User: The target is a YkgJ family cysteine cluster protein from Acidobacteriota.

Target sequence: MRYVSERKALEQLDVLKSKFRNIIKDKYEFRAKDCANCSAECCLDATFVNVHITKLEAILIIKYLEEKLNEEKLEELKKRVEQTVIRYQLDSDAETSSKTFACPFFEKTIGCLIHEIKPLACIQHACYEKREHLPPEDLQAEFERNIEHLNEKTYGKPATWLPLPTWIKTIMKKNKV

Starting binder sequence: MAVLTQEEALEELKRRAATGDTSPATIVIEVDSEEDWDQRIESAIYNIARRPGRRYTLIIRIR

Predicted starting complex, target first:
Amino acid sequence: MRYVSERKALEQLDVLKSKFRNIIKDKYEFRAKDCANCSAECCLDATFVNVHITKLEAILIIKYLEEKLNEEKLEELKKRVEQTVIRYQLDSDAETSSKTFACPFFEKTIGCLIHEIKPLACIQHACYEKREHLPPEDLQAEFERNIEHLNEKTYGKPATWLPLPTWIKTIMKKNKV
Amino acid sequence: MAVLTQEEALEELKRRAATGDTSPATIVIEVDSEEDWDQRIESAIYNIARRPGRRYTLIIRIR
């Protein structure tokens, strides 16, 4: 297996996400309900929010936040992420695929703090009126497999999917405070 | 072969995930109408079913 530097892997991740975003935007979103008249608080629905990411995606998010937020805001967000992990027990066992949480990156007056680099599942999310209008399930699965492969080329081991807050906590803990 | 509601299918997938059951399965889900179809439950079903090493065939019908 040929390895890729983390820097080059982040560039390739951006290309993958942009391709996916364009497909969703151009072929599917026109059939979704317009969110202009919606509170857009679906990211806070702790019954259903189940976003999982890989290490590479977590690194991207953290770099973005470090560029966008001052140290005080970043520390506040770090504590909120830690509280989310505790409240929803997101790191209490090995099996996480069914775990749900209210997303710590959504703020009612601002929206999603990571909107510009949001995870693949969040790129696909829209409110469709009919099941037949959904993007094909295999489309997201294909891009997720590509992200898994990219993680393997970068870190030398199979990709690990964890809840979004759990990966962010893990990497922020290693980066001290 | 049991035909399940969306809620029943989600609970079955959660059970298999929690017990580490990776055996292949075909899960048939029927919904009585578009009004009873819940996109959020379908998304949760796929989030569990798409974990690496899982081999599910999902058949989803709206009557």
């Amino acid at each position: 297996m040929r390895y890729v530097s983390e820097r080059k892997a982040l560039e390739q991740l951006d290309v993958l996400k942009s391709k996916f975003r364009n497909i969703i935007k151009d072929k599917y979103e026109f059939r979704a309900k317009d969110c202009a008249n919606c509170s857009a608080e679906c990211c806070l629905d702790a019954t259903f929010v189940n976003v999982h990411i890989t290490k590479l995606e977590a690194i991207l998010i953290i770099k973005y936040l470090e560029e966008k937020l001052n140290e005080e805001k970043l520390e506040e967000l770090k504590k909120r992420v830690e509280q989310t992990v505790i409240r929803y027990q997101l790191d209490s066992d090995a099996e996480t695929s069914s775990k749900t949480f209210a997303c710590p990156f959504f703020e009612k007056t601002i929206g999603c703090l990571i909107h510009e680099i949001k995870p693949l599942a969040c790129i696909q999310h829209a409110c469709y009126e009919k099941r037949e209008h959904l993007p094909p399930e295999d489309l997201q699965a294909e891009f997720e497999r590509n992200i898994e492969h990219l993680n393997e080329k970068t870190y030398g081991k199979p990709a690990t999917w964890l809840p979004l807050p759990t990966w962010i906590k893990t990497i922020m803990k290693k980066n001290k405070v | 072969m049991a035909v399940l509601t969306q809620e029943e299918a989600l609970e079955e997938l959660k059970r298999r995930a929690a017990t580490g059951d990776t055996s292949p399965a075909t899960i048939v889900i029927e919904v009585d109408s578009e009004e009873d179809w819940d996109q959020r439950i379908e998304s949760a079903i796929y989030n569990i079913a798409r974990r690496p090493g899982r081999r599910y065939t999902l058949i989803i019908r709206i009557r």

Model: All structures and binding outcomes here are computed, and none has been checked by experiment.

User: What happens when the binder carries both Glu34Tyr and Gln39Glu?

Model: Glu34, in a loop, touches the target's Lys130 and hydrogen-bonds to the backbone of Arg131. Gln39, in helix 2, hydrogen-bonds to the backbone of Ala126 and Tyr128 and touches Leu134. The pair brings a large predicted loss, with no reliable placement on the target. Glutamate lacks glutamine's hydrogen-bond donor, and tyrosine removes a negative charge beside basic residues, so either could be responsible.

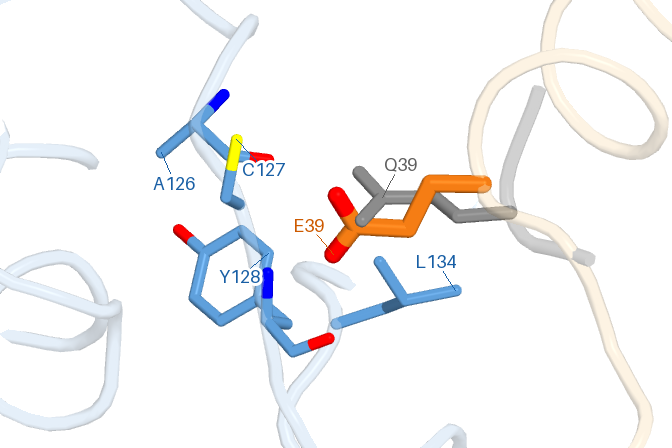
Gln39Glu laid onto the parent's pose, with the old side chain gray, the new one orange and target Ala126, Cys127, Tyr128 and Leu134 blue. The close-ups each come from a single predicted structure, whose polar contacts are dashed; the text follows the consensus of the predictions, so the two can differ.

User: What about Ile60Glu?

Model: Ile60, in strand 2, rests against the target's Arg131. The variant scores far below the parent sequence, and its binding position is uncertain. Although glutamate could pair with arginine, this spot may need a nonpolar surface, either for arginine's carbon chain or for the binder's own fold.

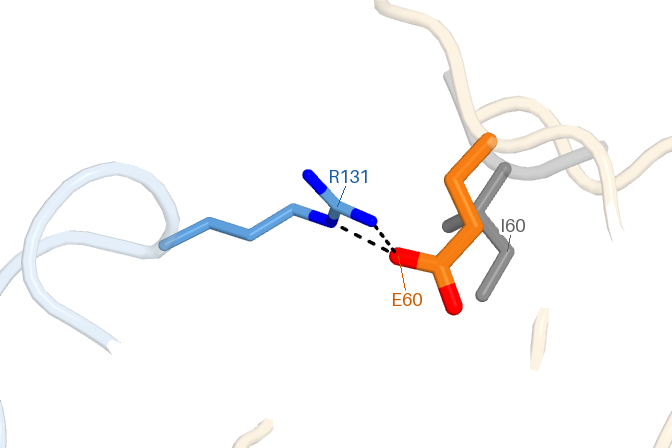
Ile60Glu beside target Arg131.

User: How does Arg51His fare?

Model: Arg51, in helix 2, only grazes the target's His52, Ser97 and Trp161. Predicted binding is sharply reduced, and no dependable pose emerges. Such light contacts explain little, though arginine's reach or charge may matter.

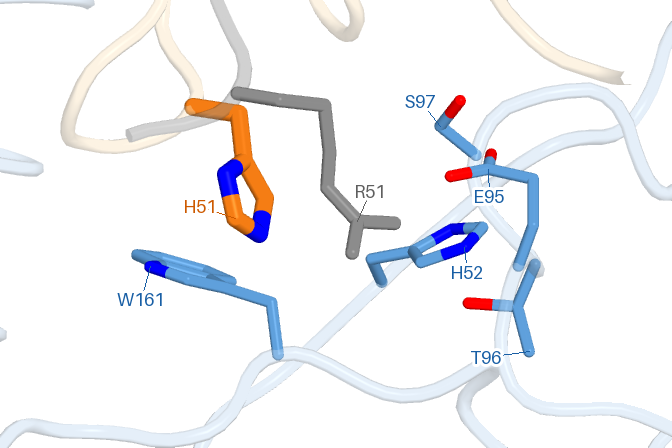
Arg51His laid onto the parent's pose, near target His52, Ser97 and Trp161.

User: And Tyr46Gln?

Model: Tyr46, also in helix 2, lies against the target's Glu137. The substitution is predicted to improve binding, so this variant becomes the parent sequence. Gln46 keeps that contact, and the binder's Asn47 gains a hydrogen bond to the backbone of target Asn50. A slimmer, flexible polar side chain may let the helix settle better against this charged surface.

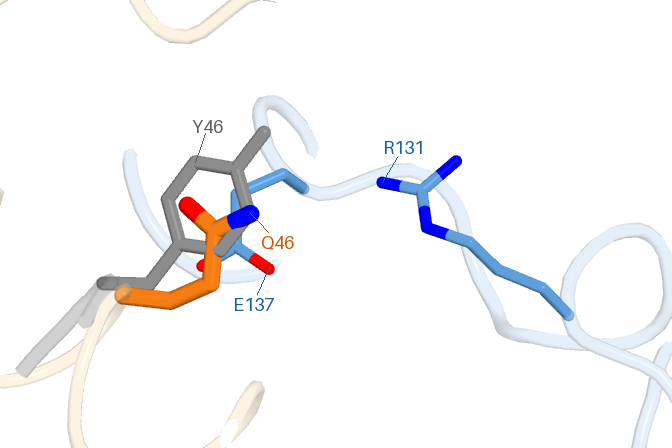
Tyr46Gln with target Arg131 and Glu137.

User: What does Pro52Arg do?

Model: Pro52, at the end of helix 2, touches the target's Trp161. The modelled interaction gets weaker, so the substitution is dropped. Arg52 forms a salt bridge with target Glu95, but the binder's Arg54 loses its own bridge to that residue, and nearby contacts shift. The arginine seems to trade one ion pair for another while giving up the tryptophan contact.

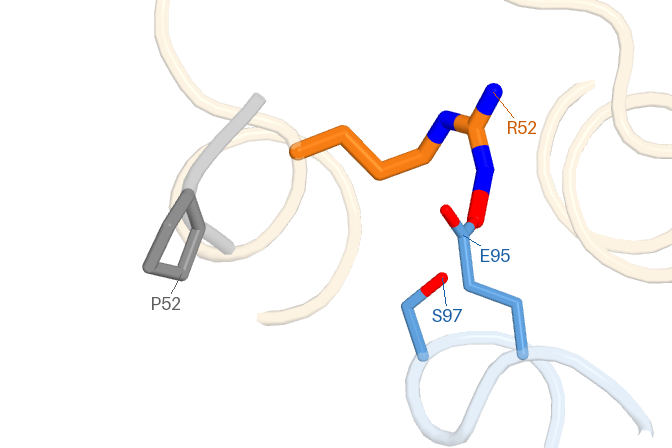
Pro52Arg near target Glu95 and Ser97, with the parent laid onto the new pose.

User: What about Asn47Leu?

Model: The binder's Asn47, in helix 2, hydrogen-bonds to both the side chain and the backbone of target Asn50. The result is a large predicted loss, leaving no trustworthy pose. Leucine is similar in size but its side chain cannot hydrogen-bond, which suggests that the polar pairing matters.

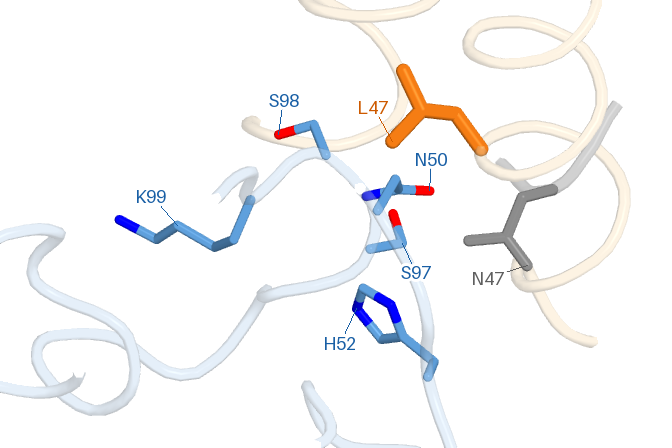
Asn47Leu laid onto the parent's pose, near target Asn50, His52 and Ser97.

User: How do Ala44Leu and Pro52Asn do together?

Model: Ala44, in helix 2, just brushes the target's Asn50, while Pro52 touches Trp161. Predicted binding is improved, and both substitutions join Gln46 in the parent sequence. Leu44 reaches target Phe48, Asn50 and Thr100, and Asn52 hydrogen-bonds to Ser97. The binder's Arg51 also settles against His52, although Asn47 loses its bond to the target backbone and Arg54 its salt bridge. Leucine plausibly fills space that alanine leaves empty, and a short polar residue may suit position 52 better than arginine, but neither is tested alone.

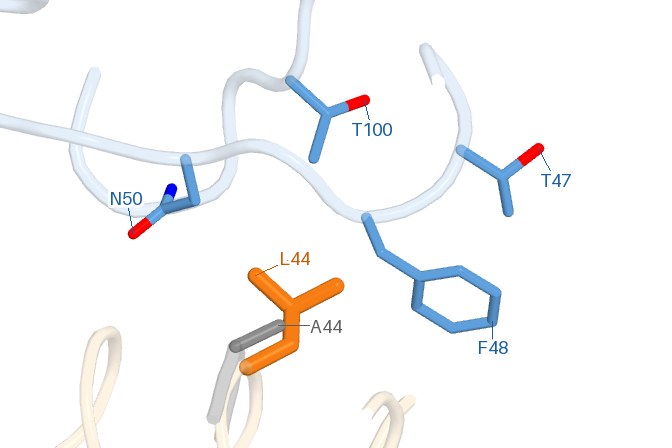
Ala44Leu among target Thr47, Phe48, Asn50 and Thr100.

User: What about Ile48Asp with Ile60Gln?

Model: Ile48, in helix 2, contacts the target's Ser98, and Ile60 contacts Arg131. This variant falls far below the parent sequence in the predictions. Asp48 hydrogen-bonds to Ser97 but sits near the like-charged Glu95, while Gln60 still touches Arg131. New salt bridges appear elsewhere, but the binder's Ala17 leaves Glu95 and Leu44 leaves Thr100. Repulsion may contribute, as may another polar residue at position 60.

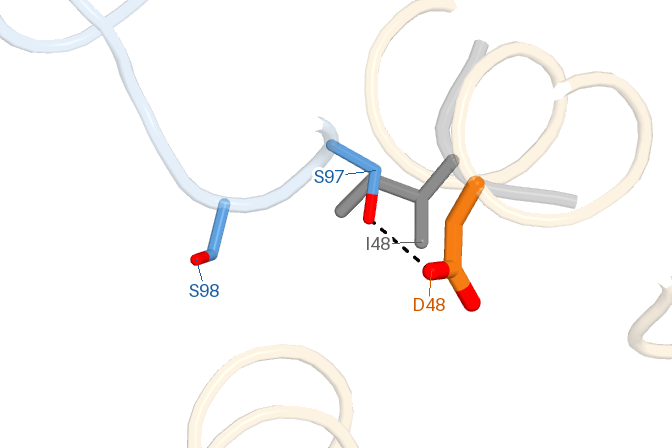
Ile48Asp beside target Ser97 and Ser98.

User: Does Asp32Ala change anything?

Model: Asp32 sits in a loop with no lasting target contact. Predicted binding is essentially unchanged, and the parent sequence stays. Alanine makes no contact either, so this charge appears dispensable.

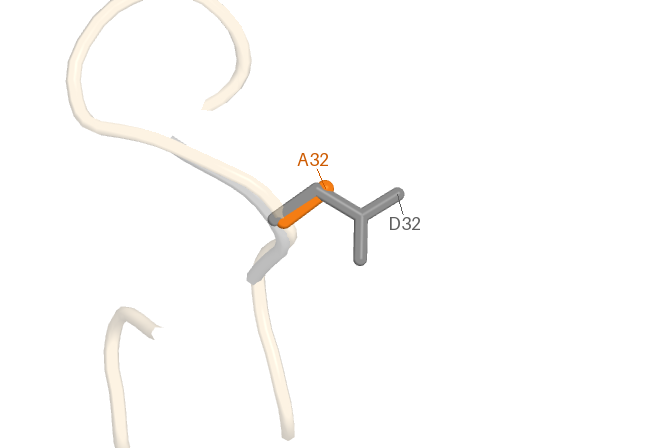
Asp32Ala, with no target residue close enough to draw.

User: And Ser23Arg?

Model: Ser23 is another loop residue without a lasting target contact. The substitution is predicted to impair binding severely, and the binder's placement becomes unreliable. The contacts do not explain this, though a bulky, charged residue might disturb the loop.

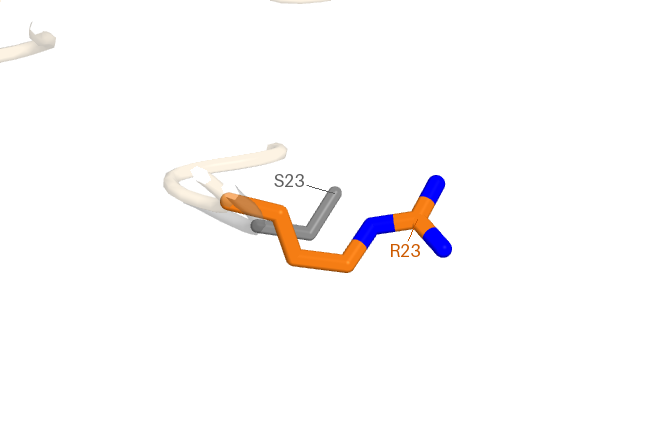
Ser23Arg laid onto the parent's pose, with no target residue close enough to draw.

User: What happens with Gln39Met and Ile48Leu?

Model: Gln39 hydrogen-bonds to the backbone of target Ala126 and Tyr128 and touches Tyr128 and Leu134, while Ile48 contacts Ser98. The modelled interaction gets much weaker. Met39 spreads along Tyr128 through Arg131 and Leu134 without those hydrogen bonds, and Leu48 touches Ser97 and Ser98. The binder's Arg51 gains hydrogen bonds, but Glu34 and Trp37 lose Lys130, and Glu34 loses its bond to Arg131. Both variants that replace Gln39 fare badly, hinting that its amide matters, though each carries a second substitution.

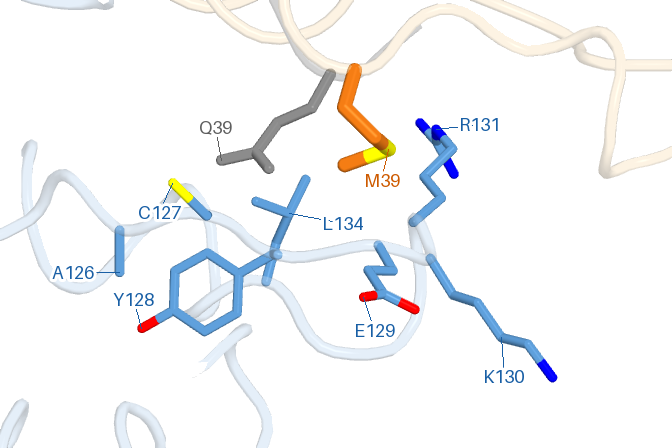
Gln39Met beside target Ala126 through Arg131 and Leu134.

User: How about Pro24Asp?

Model: Pro24, in a loop, has no persistent contact with the target. The variant scores level with the parent sequence and is not kept. Asp24 makes no contact either, and the binder's Ile48 picks up Ser97 to no evident benefit. This position seems to tolerate a charge.

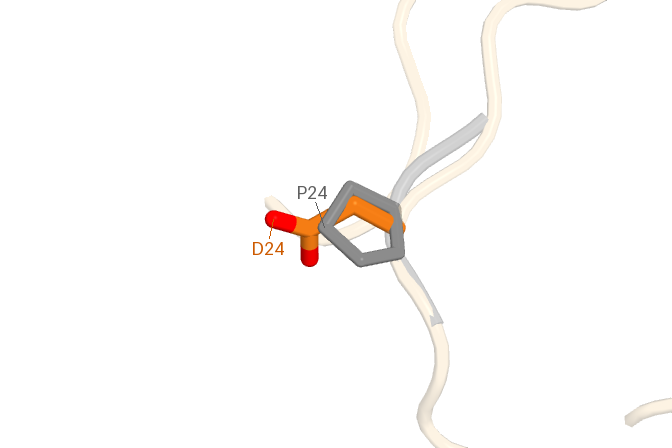
Pro24Asp, with no target residue close enough to draw.

User: What do Thr19Ala and Ser43His do?

Model: Neither Thr19 in helix 1 nor Ser43 in helix 2 holds a target contact. Predicted binding stays about the same, and the pair is not retained. The new residues engage nothing consistently, so even on helix 2, extra bulk need not add an interaction.

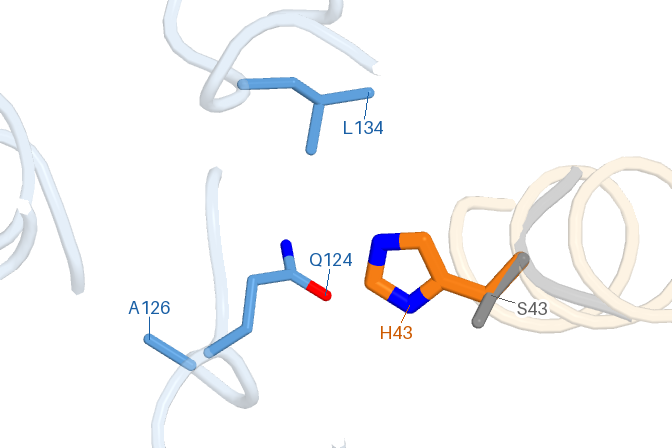
Ser43His with target Gln124, Ala126 and Leu134.

User: And Ala2Pro with Leu58Val?

Model: Ala2, near the amino terminus, and Leu58, in strand 2, both lack stable target contacts. There is no clear predicted gain or loss, so the parent sequence stands. Neither replacement engages the target, and the binder's Ala17 loses Glu95, apparently at little cost.

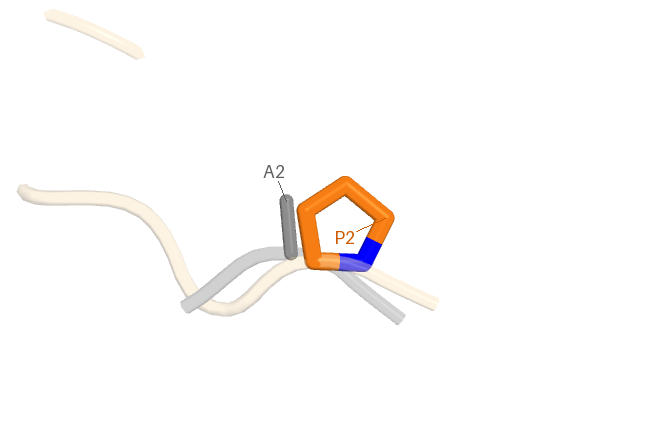
Ala2Pro, with no target residue close enough to draw.

User: What about Glu11Ala with Arg55Lys?

Model: Glu11 in helix 1 and Arg55 in a loop make no regular contact with the target. The modelled interaction is about as strong as before, and neither substitution is kept. Ala11 and Lys55 also stay clear, which probably explains the tolerance.

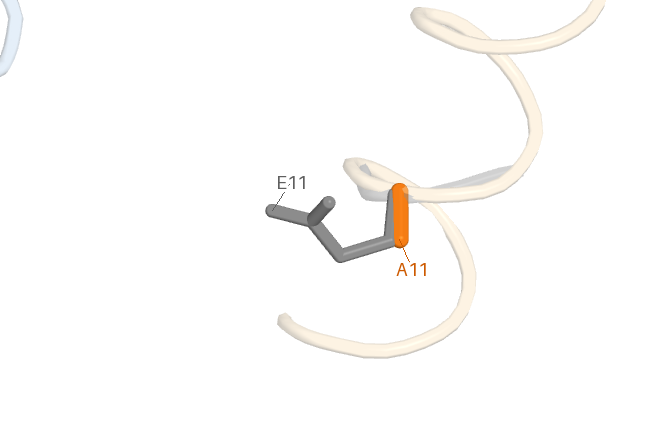
Glu11Ala, with no target residue close enough to draw.

User: How does Val31Ile fare with Leu58Val?

Model: Val31, in strand 1, has no lasting target contact, like Leu58. The variant scores alongside the parent sequence, which remains in place. Both replacements keep the strands hydrophobic and add no contact, so they likely leave the binding surface intact.

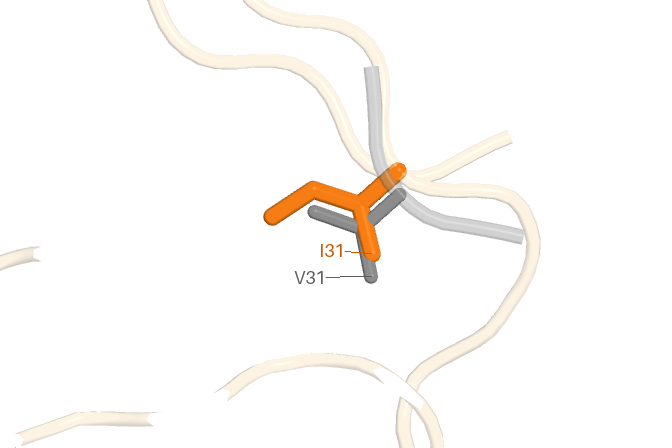
Val31Ile, with no target residue close enough to draw.

User: What does Arg16Leu do?

Model: Arg16, in helix 1, does not consistently touch the target. Predicted binding hardly moves, and the substitution is not adopted. Leu16 stays clear too, while the binder's Ile48 adds a contact with Ser97. The positive charge seems unnecessary here.

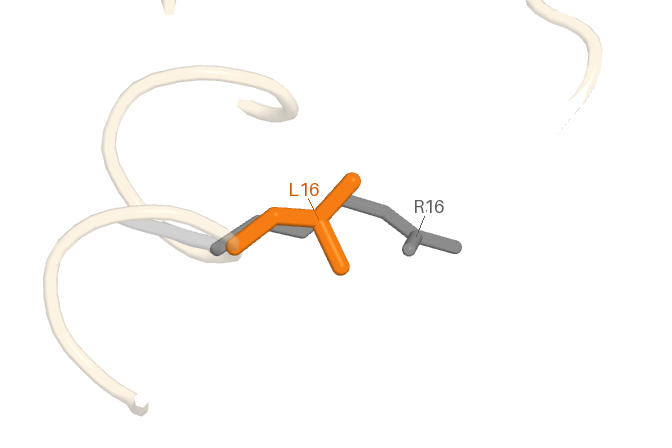
Arg16Leu, with no target residue close enough to draw.

User: And Ala17Val with Glu42Asp?

Model: Ala17, in helix 1, touches the target's Glu95, and Glu42, in helix 2, forms a salt bridge with Arg131. Predicted binding is about unchanged, so the parent sequence stays. Val17 and Asp42 preserve those interactions, suggesting that the shorter acid still reaches its partner.

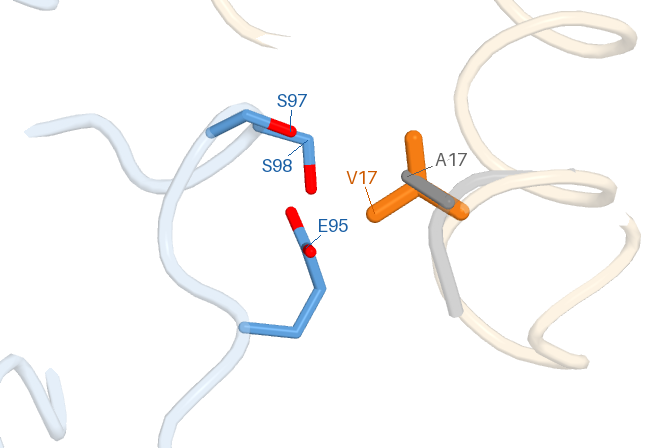
Ala17Val near target Glu95, Ser97 and Ser98.

User: Which design is best overall?

Model: The one carrying Ala44Leu, Tyr46Gln and Pro52Asn. It scores far above the starting binder, and its interface is predicted with confidence.

Final binder sequence: MAVLTQEEALEELKRRAATGDTSPATIVIEVDSEEDWDQRIESLIQNIARRNGRRYTLIIRIR

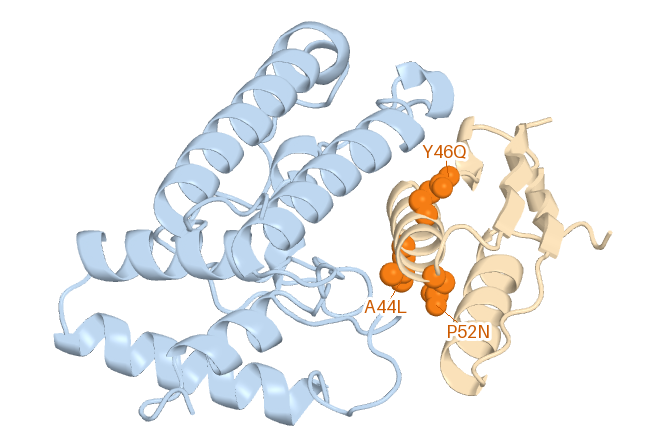
The final complex, with the target pale blue, the binder pale orange and the side chains that differ from the start as orange spheres.

User: What does this target want from a binder?

Model: The predictions favor an interface carried mainly by helix 2, with polar and nonpolar side chains closely matched to their partners. They favor amides at binder positions 39, 46 and 47: glutamine bonding to the backbone of target Ala126 and Tyr128, glutamine beside Glu137, and asparagine bonding to Asn50. Leu44 against target Phe48 and Asn52 bonding to Ser97 are favored as a pair.

Around the target's Lys130 and Arg131, the best model uses the binder's Glu34, Trp37, Ile60 and Ile62, plus an acid at position 42, where aspartate also appears to serve. Binder Arg40 pairs with target Asp45, Arg50 with Glu137 and Glu144, and Arg51 with Glu144, while Ile41 meets Phe48 and Ile48 meets Ser98. Positions 37, 40, 41, 50 and 62 are never varied, so their importance is inferred from contacts alone.

The predictions disfavor glutamate at 60, leucine at 47, histidine at 51, and arginine at 23 or 52. Paired substitutions also argue, less directly, against replacing Gln39 or placing an acid at 48 near the target's Glu95. Most changes away from the interface are neutral in the models, and an added contact is no assurance of a predicted gain when it displaces existing ones.